# Fitting a minibinder to an Algoriphagus outer membrane protein

The surface in question combines a short helix, a patch of β-sheet and neighbouring loops on an Algoriphagus outer membrane protein with a β-barrel domain. An 87-residue minibinder covers it, mainly with its own strands. All structures and binding outcomes here are model predictions, and none has been measured in an assay.

Target sequence: MCENENLFYCLFIFMNYRPQLIFICLLFSPIVTWSQEFKVGMGIVSGEEKFNNSLIEIDTLSVYEGNLRAEEPRLMLYVQYAHSCGSRFKGTIGAQYYKSYASIFVTTPIEGVPIDSKKVTSLRSNNFEFPIGGSLNLFDINLLKFNLIAGIVPVFSFSSSPHFDEIPDGIDWTQEIVDALNAVETIPKKYHTNYLYGFSLEYWRMGLAFTRNHNFSSISNDYILYGESYSFERKTISNRVTLYYTLVRNNQR

Starting binder: MKFKEDKGGKLKFEVNGVRYLLKIIDNNLIIVVDIDGEEAIFIVKMPKEKNIKLANRIIEKLKDKDIKTFEEFLEFLIELVKEVLAE

The predicted pose of the binder on its target:
């Protein structure tokens, strides 16, 4: 359990997410007054990348999408409204938020060795997800419930400005490198849709949801350099474990 | 720990606070290095079999090194590439 120092760091993390938390709360405040169930929670998002093409080679340039941090578990904030339709089905709509990181690299050859090196651009994205779906209760024994979950997820991603770090290799920036780096900024999409499926185990008001999301639509634009178009054709899978608490439960059936 | 191409050709690890990703795509050994939140990439363009050998040698010899900058890693990498090419 958290010591006083660990609790302080937890509060510090919440303070850094205040604008996002306030925005989500304001969007869902009218829904809470009409909902049969309102749930709040936190989760962990863990990704796995499946690429058809993650490396593009253009003459002497190489463009690679990926980084060490893309697959790291990320903290997710979770809220959900649910409305019962009969005894076993609930329609759900929610809001979720997590930060993610992506890097896109442009490299050129180093003279005399078969090694390419150059620039890193690091993009921090704020991901706002609005799952719309349903929950089907398969069995209910005493206070224990097992539910199947499915839905679609509009996702809005807002990236910070790209940051180009110089690698201290002594190589001057050519116009070709500058053009290649500038072309990188168009690759991240601001909007895409996922689909999700999974299950939850709920005891009284507490629950654990296990879900998997797949991108339904492309998450990357094409990379365009000097009139030629290149595709990363990226597919991602994210696994989510969410601990939630049913904060409001109305006795309307 | 060994790099295995048949497991998707990807390995992540950490040595002395520096994080590494090794991945092979065709004849490219992709090396991503994270030092204090900054990332750099190095792509070694050699035949796949030599790149597998290089990847394993990197893992083996990195534990005896205290890499603190990207220049230090590049110098380390160049030396190992030359060793693999000489074999």
């Amino acid at each position: 359990m958290c010591e006083n120092e660990n609790l302080f760091y937890c509060l510090f993390i919440f303070m850094n997410y205040r604008p996002q938390l306030i925005f989500i709360c304001l969007l869902f405040s009218p829904i809470v007054t009409w909902s049969q169930e309102f749930k709040v929670g936190m989760g962990i998002v863990s990704g796995e990348e499946k690429f058809n093409n993650s490396l593009i080679e253009i003459d002497t340039l190489s463009v690679y999408e990926g980084n060490l941090r893309a697959e790291e578990p990320r903290l997710m904030l979770y809220v959900q409204y649910a409305h019962s339709c009969g005894s076993r089905f609930k329609g759900t709509i929610g809001a979720q938020y997590y930060k993610s990181y992506a890097s896109i690299f442009v490299t050129t050859p180093i003279e005399g060795v078969p090694i390419d090196s150059k620039k890193v651009t690091s993009l921090r994205s704020n991901n706002f997800e609005f799952p719309i779906g349903g929950s089907l209760n398969l069995f209910d024994i005493n206070l224990l419930k097992f539910n199947l979950i499915a839905g679609i997820v509009p996702v809005f991603s807002f990236s910070s400005s790209p940051h180009f770090d110089e690698i201290p290799d002594g190589i001057d920036w050519t116009q070709e490198i500058v053009d290649a780096l500038n072309a990188v900024e168009t690759i991240p999409k601001k909007y895409h849709t996922n689909y999700l499926y999974g299950f939850s185990l709920e005891y009284w008001r507490m629950g654990l949801a296990f879900t998997r999301n797949h991108n339904f639509s492309s998450i990357s634009n094409d990379y365009i350099l000097y009139g030629e178009s290149y595709s990363f054709e990226r597919k991602t899978i994210s696994n989510r474990v969410t601990l939630y608490y049913t904060l409001v439960r109305n006795n309307q059936r | 720990m060994k790099f295995k191409e048949d497991k998707g050709g990807k390995l992540k690890f950490e040595v002395n606070g520096v994080r590494y990703l090794l991945k092979i795509i065709d004849n490219n050994l992709i090396i991503v290095v994270d030092i204090d939140g900054e990332e750099a990439i190095f792509i070694v363009k050699m035949p796949k079999e030599k790149n597998i050998k290089l990847a394993n040698r990197i893992i083996e010899k990195l534990k005896d090194k205290d890499i603190k900058t990207f220049e230090e890693f590049l110098e380390f990498l160049i030396e190992l590439v030359k060793e693999v090419l000489a074999e």

Initially, the binder's sheet lies against the target's helix at L68 and the target's aromatic residues Y64 and F105, while its second helix meets the target loop containing P114 and I115. Every mutation is made in the binder, on the best design so far.

## 1. What does D34Y do in strand 3?

It is expected to enhance affinity greatly and is carried forward. The aspartate only grazes the target's L68 and R69, whereas tyrosine rests against both and reaches E72, adding a hydrogen bond there. A broad ring probably covers this helix better than a short acid can.

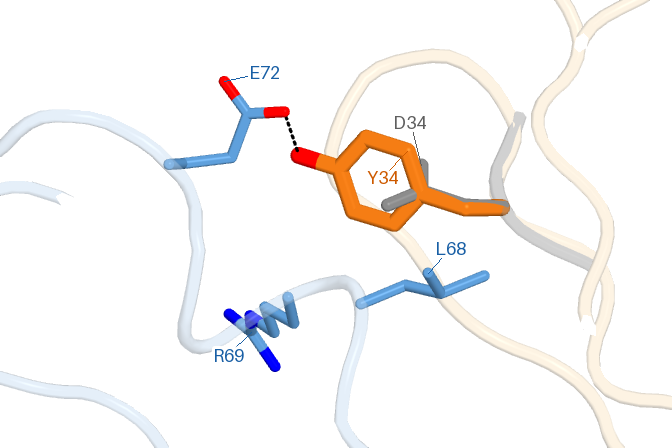
D34Y by the target's L68, R69 and E72, with the old binder overlaid on the new pose; close-ups show old side chains in gray, new in orange and target residues in blue. Only one of the repeated predictions is pictured each time, with dashes for its possible hydrogen bonds; the discussion ignores those that don't recur across predictions.

## 2. How does K23I fare in strand 2?

This mutant underperforms in silico and is dropped. Lysine brushes the target's N53 and Y64, and isoleucine brushes only Y64. Such faint contacts do not explain the result.

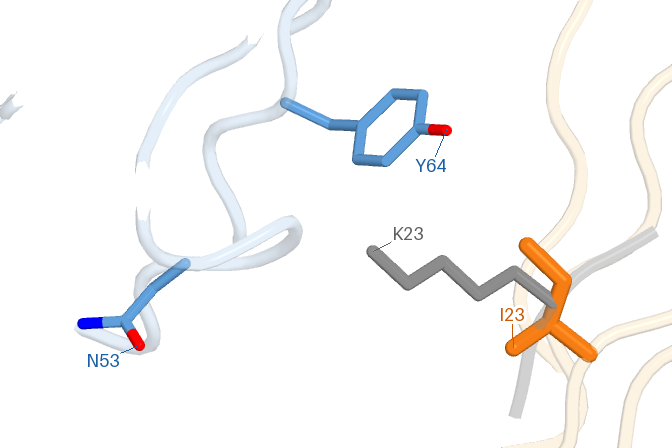
K23I near the target's N53 and Y64.

## 3. What comes of K10F, V44S, L74V and K82E?

The set underperforms badly in silico and is discarded. The model cannot place the mutant reliably, so its contacts are unknown. Beforehand, the binder's L74 lies against the target's I110, V44 and K82 skim the same loop, and K10 has no consistent partner. Losing hydrophobic bulk near that loop may matter, but no single mutation can be blamed.

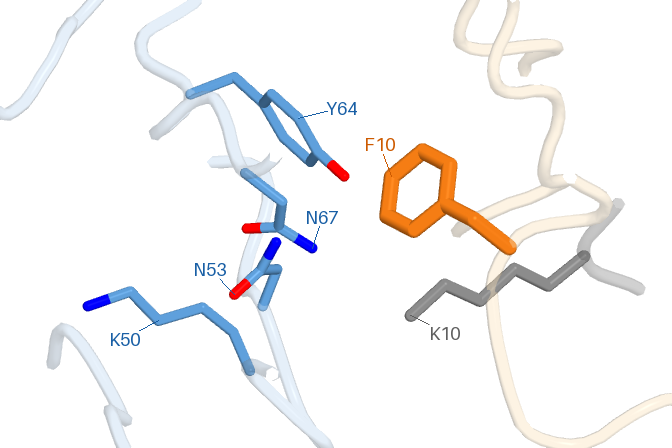
K10F overlaid on the earlier pose, near the target's K50, N53, Y64 and N67.

## 4. What happens with K45L, in the loop after strand 4?

It is expected to reduce affinity sharply, so lysine stays. K45 forms salt bridges with the target's E57 and D116, a hydrogen bond to S62 and a backbone hydrogen bond with P114. The mutant has no dependable pose, plausibly because leucine offers neither charge nor a hydrogen-bonding side chain to this acidic site.

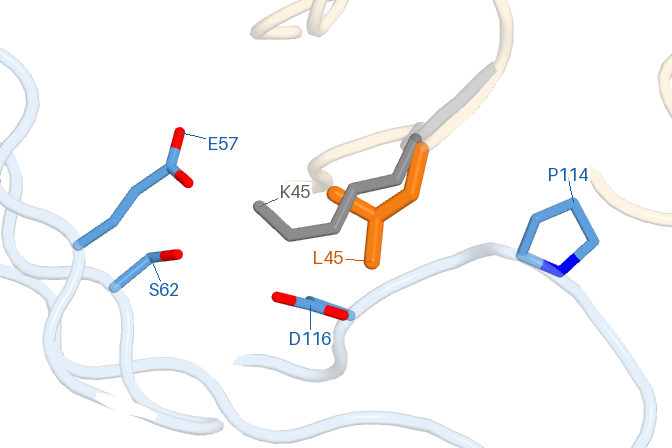
K45L overlaid on the earlier pose, among the target's E57, S62, P114 and D116.

## 5. How does K12R compare in strand 1?

Arginine underperforms in silico and is not kept. Lysine pairs with the target's E49 and E71, while arginine pairs only with E71. Since the charge is unchanged, the shape of the side chain may matter too.

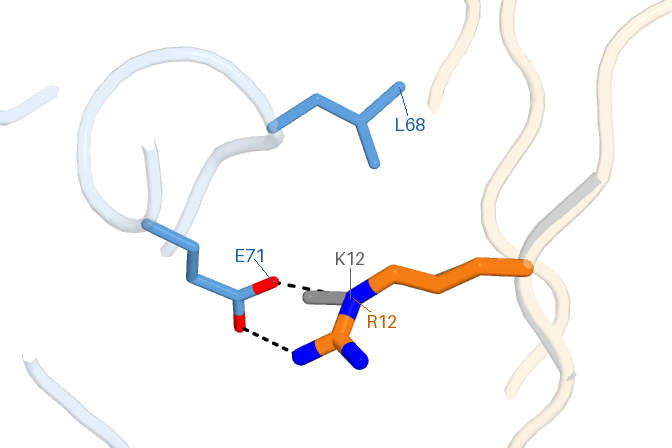
K12R by the target's L68 and E71, with the old binder overlaid on the new pose.

## 6. What about L21V, F42Y and E71R?

Together they are expected to reduce affinity and are set aside. V21 keeps leucine's contact with the target's L68 and adds F51. Position 42 trades glancing contacts with the target's D116 and K118 for a firmer one with S117, and the binder's own residue 71 loses a faint touch on P168. Nothing here clearly accounts for the decline.

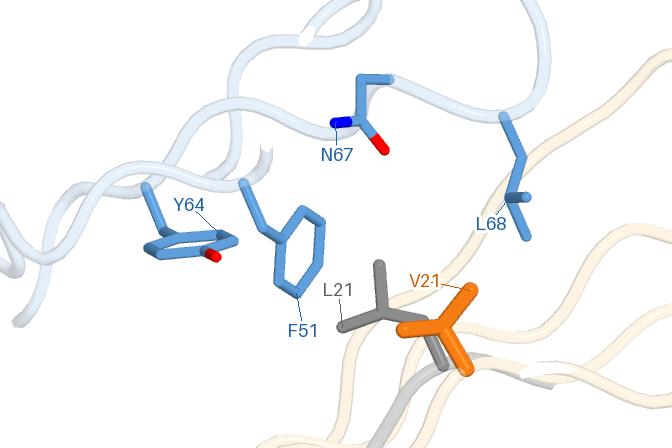
L21V near the target's F51, Y64, N67 and L68.

## 7. Where do L21Q, A40D, I41V and K63E lead?

This mutant outperforms in silico and becomes the best design so far. Q21 hydrogen-bonds to the target's N67, where leucine leaned on L68, and D40 adds a salt bridge to alanine's existing contact with K118. V41 keeps the target's F105 but loses Y64, while position 63 stays off the interface. The new polar pairings are plausible contributors, though neither is tested alone.

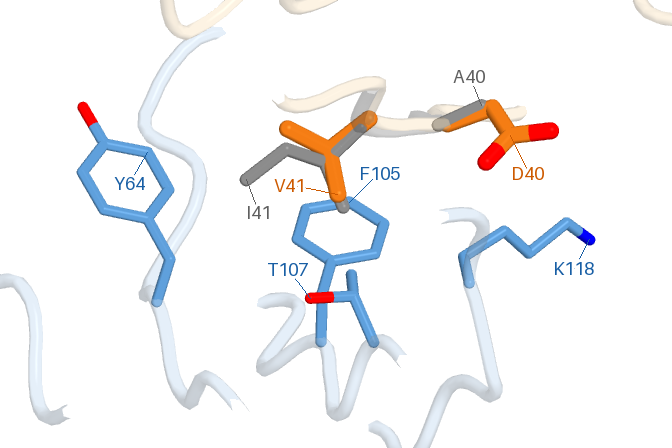
I41V and A40D by the target's Y64, F105, T107 and K118.

## 8. What follows from K2E, I30V, Y34D and D40P?

A large reduction in affinity is expected, and all four are rejected. D34 forms a salt bridge with the target's R69, but gives up the ring's coverage and sits near the like-charged E72, consistent with the first mutant. P40 loses the target's K118, and proline generally suits strands poorly. V30 keeps the target's Y64 but loses L55, while position 2 has no partner either way.

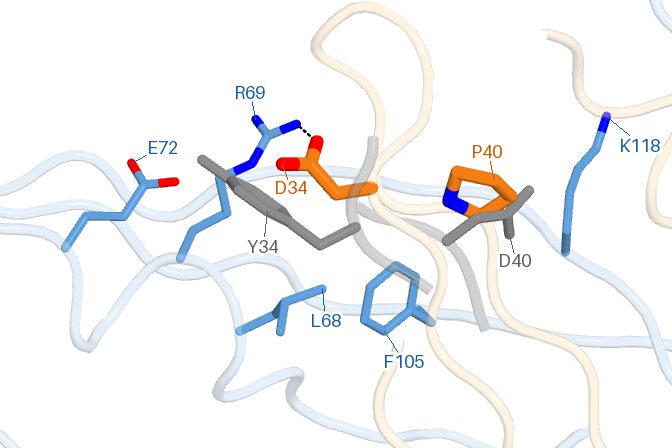
Y34D and D40P with the target's L68, R69, E72, F105 and K118.

## 9. How do K12I, Y20I and L77F perform?

They underperform by a wide margin in silico and are left behind. I12 cannot form the salt bridge with the target's E71, and I20 loses a light touch on L68. F77, in helix 2, meets the target's I115 as leucine does. The binder's Q21 also loses its hydrogen bond to N67, suggesting a looser hold on the target's helix.

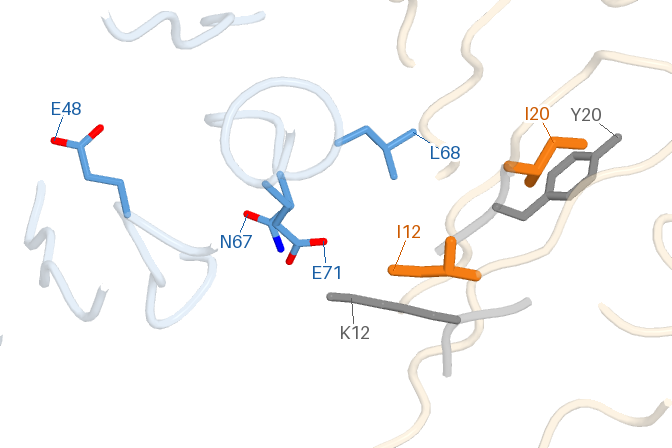
K12I and Y20I near the target's E48, N67, L68 and E71.

## 10. What is the effect of K12V, N28S and L85H?

Affinity is expected to fall, so the best design so far stands. V12 loses the bridge to the target's E71 and merely skims L68. The shorter S28 hardly reaches the target's L55, and H85 no longer meets P114. Any of these losses could contribute.

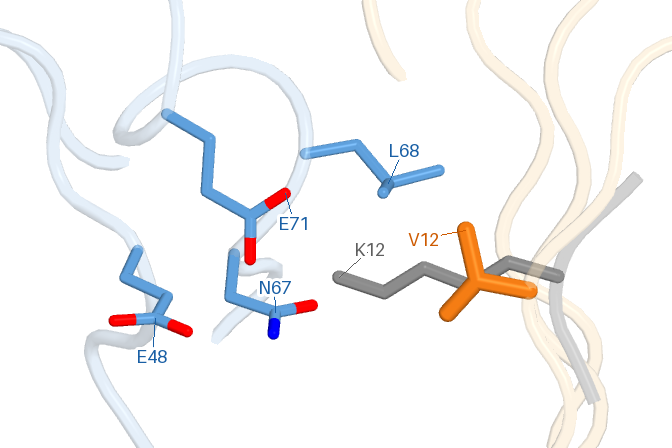
K12V near the target's E48, N67, L68 and E71.

## 11. What do K10E, V32A and V44F bring?

The trio is expected to enhance affinity and is adopted. F44 settles against the target's P114 and I115, which valine only grazes. A32 retains the target's L68 despite its smaller size, and position 10 still has no lasting contact. Fuller coverage of the hydrophobic loop is a reasonable explanation, although the binder's R19 and K23 also gain hydrogen bonds, to the target's L68 backbone and Y64 respectively.

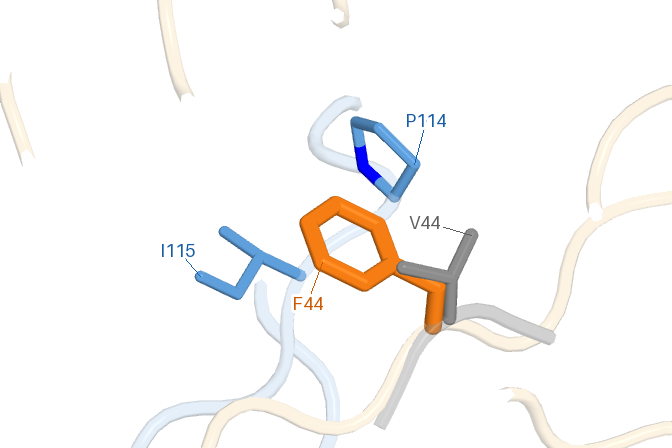
V44F beside the target's P114 and I115.

## 12. How do K23I, Y34F and F42Y work out?

The combination outperforms in silico, and all three carry forward. F34 still covers the target's L68, R69 and E72 without tyrosine's hydrogen bond, suggesting that the ring is what counts. I23 gives up the hydrogen bond to the target's Y64, Y42 keeps I115, and the binder's V41 gains a backbone hydrogen bond to K118. The cause of the gain is unclear, especially as K23I underperformed alone in an earlier background.

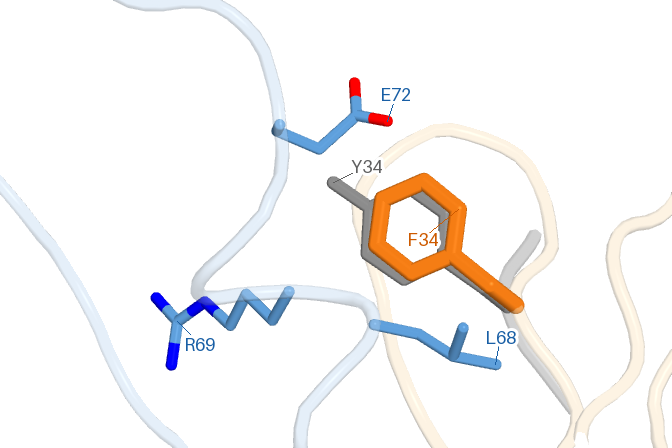
Y34F against the target's L68, R69 and E72.

## 13. What does I30K change in strand 3?

It is expected to reduce affinity, and isoleucine remains. I30 nestles against the target's L55 and Y64, while lysine instead hydrogen-bonds to the backbone of E65. The binder's nearby N28 also loses its contacts with L55 and E57. One polar bond seems a poor exchange for that hydrophobic fit.

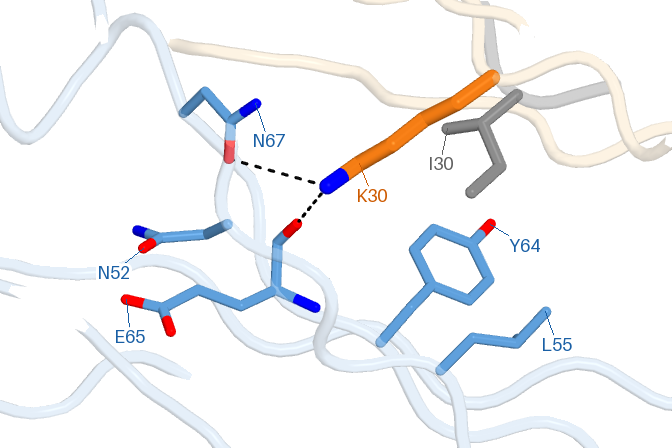
I30K among the target's N52, L55, Y64, E65 and N67.

## 14. What results from Q21I, N28S, V41S and V81Y?

This mutant underperforms heavily in silico and is not retained. I21 keeps the target's L68 but loses N67, and S28 loses the hydrogen bond to E57 and most contact with L55. S41 stays against the target's Y64 and F105, trading the backbone bond to K118 for a hydrogen bond to Y64. Y81 engages the target's P114 more fully, apparently without offsetting the losses.

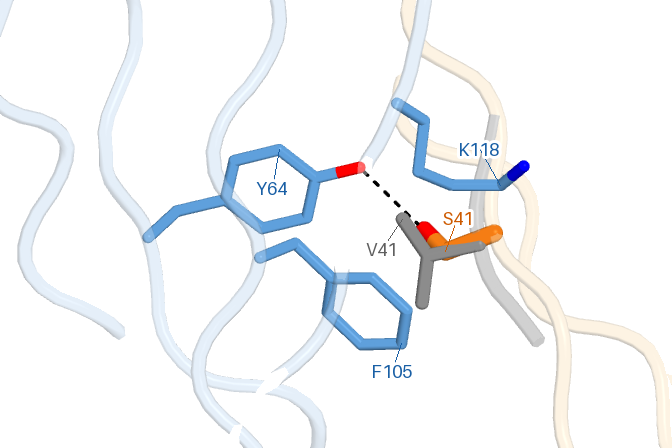
V41S by the target's Y64, F105 and K118.

## 15. How do K12A, Y20F and D40Y turn out?

They are expected to reduce affinity substantially and are discarded. A12 loses the salt bridge to the target's E71, and Y40 touches K118 but cannot pair with its charge. F20 loses a marginal contact with the target's L68. Removing two salt bridges is a likely cause, though their shares cannot be separated.

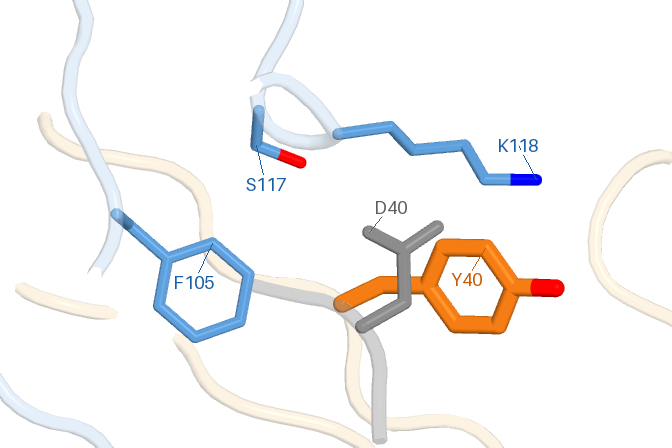
D40Y near the target's F105, S117 and K118.

## What does this target want from a binder?

The best design overall comes from mutant 12. It has a confidently predicted interface and far outperforms the start in silico, carrying K10E, L21Q, K23I, V32A, D34F, A40D, I41V, F42Y, V44F and K63E.

Final binder: MKFKEDKGGELKFEVNGVRYQLIIIDNNLIIAVFIDGEEDVYIFKMPKEKNIKLANRIIEKLEDKDIKTFEEFLEFLIELVKEVLAE

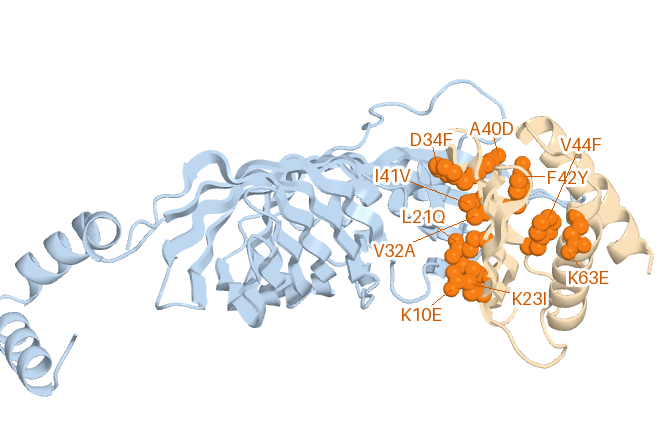
The final complex, with the target in pale blue, the binder in pale orange and side chains that differ from the start as orange spheres.

The predictions favor an aromatic ring at binder position 34 over the target's helix, lysine at 45 beside the target's E57 and S62, lysine at 12 facing E71, and isoleucine at 30 against L55 and Y64. Each preference has support from a single mutation.

Evidence from combined mutations is less direct, but favors binder Q21 for the target's N67, N28 for L55 and E57, D40 for K118, a compact hydrophobic residue at 41 for F105, and phenylalanine at 44 for I115. The binder's R19 and E39, never mutated, also grip the target's helix.

The predictions argue against a short acid at 34, lysine at 30, and hydrophobic replacements for the charges at 12, 40 and 45.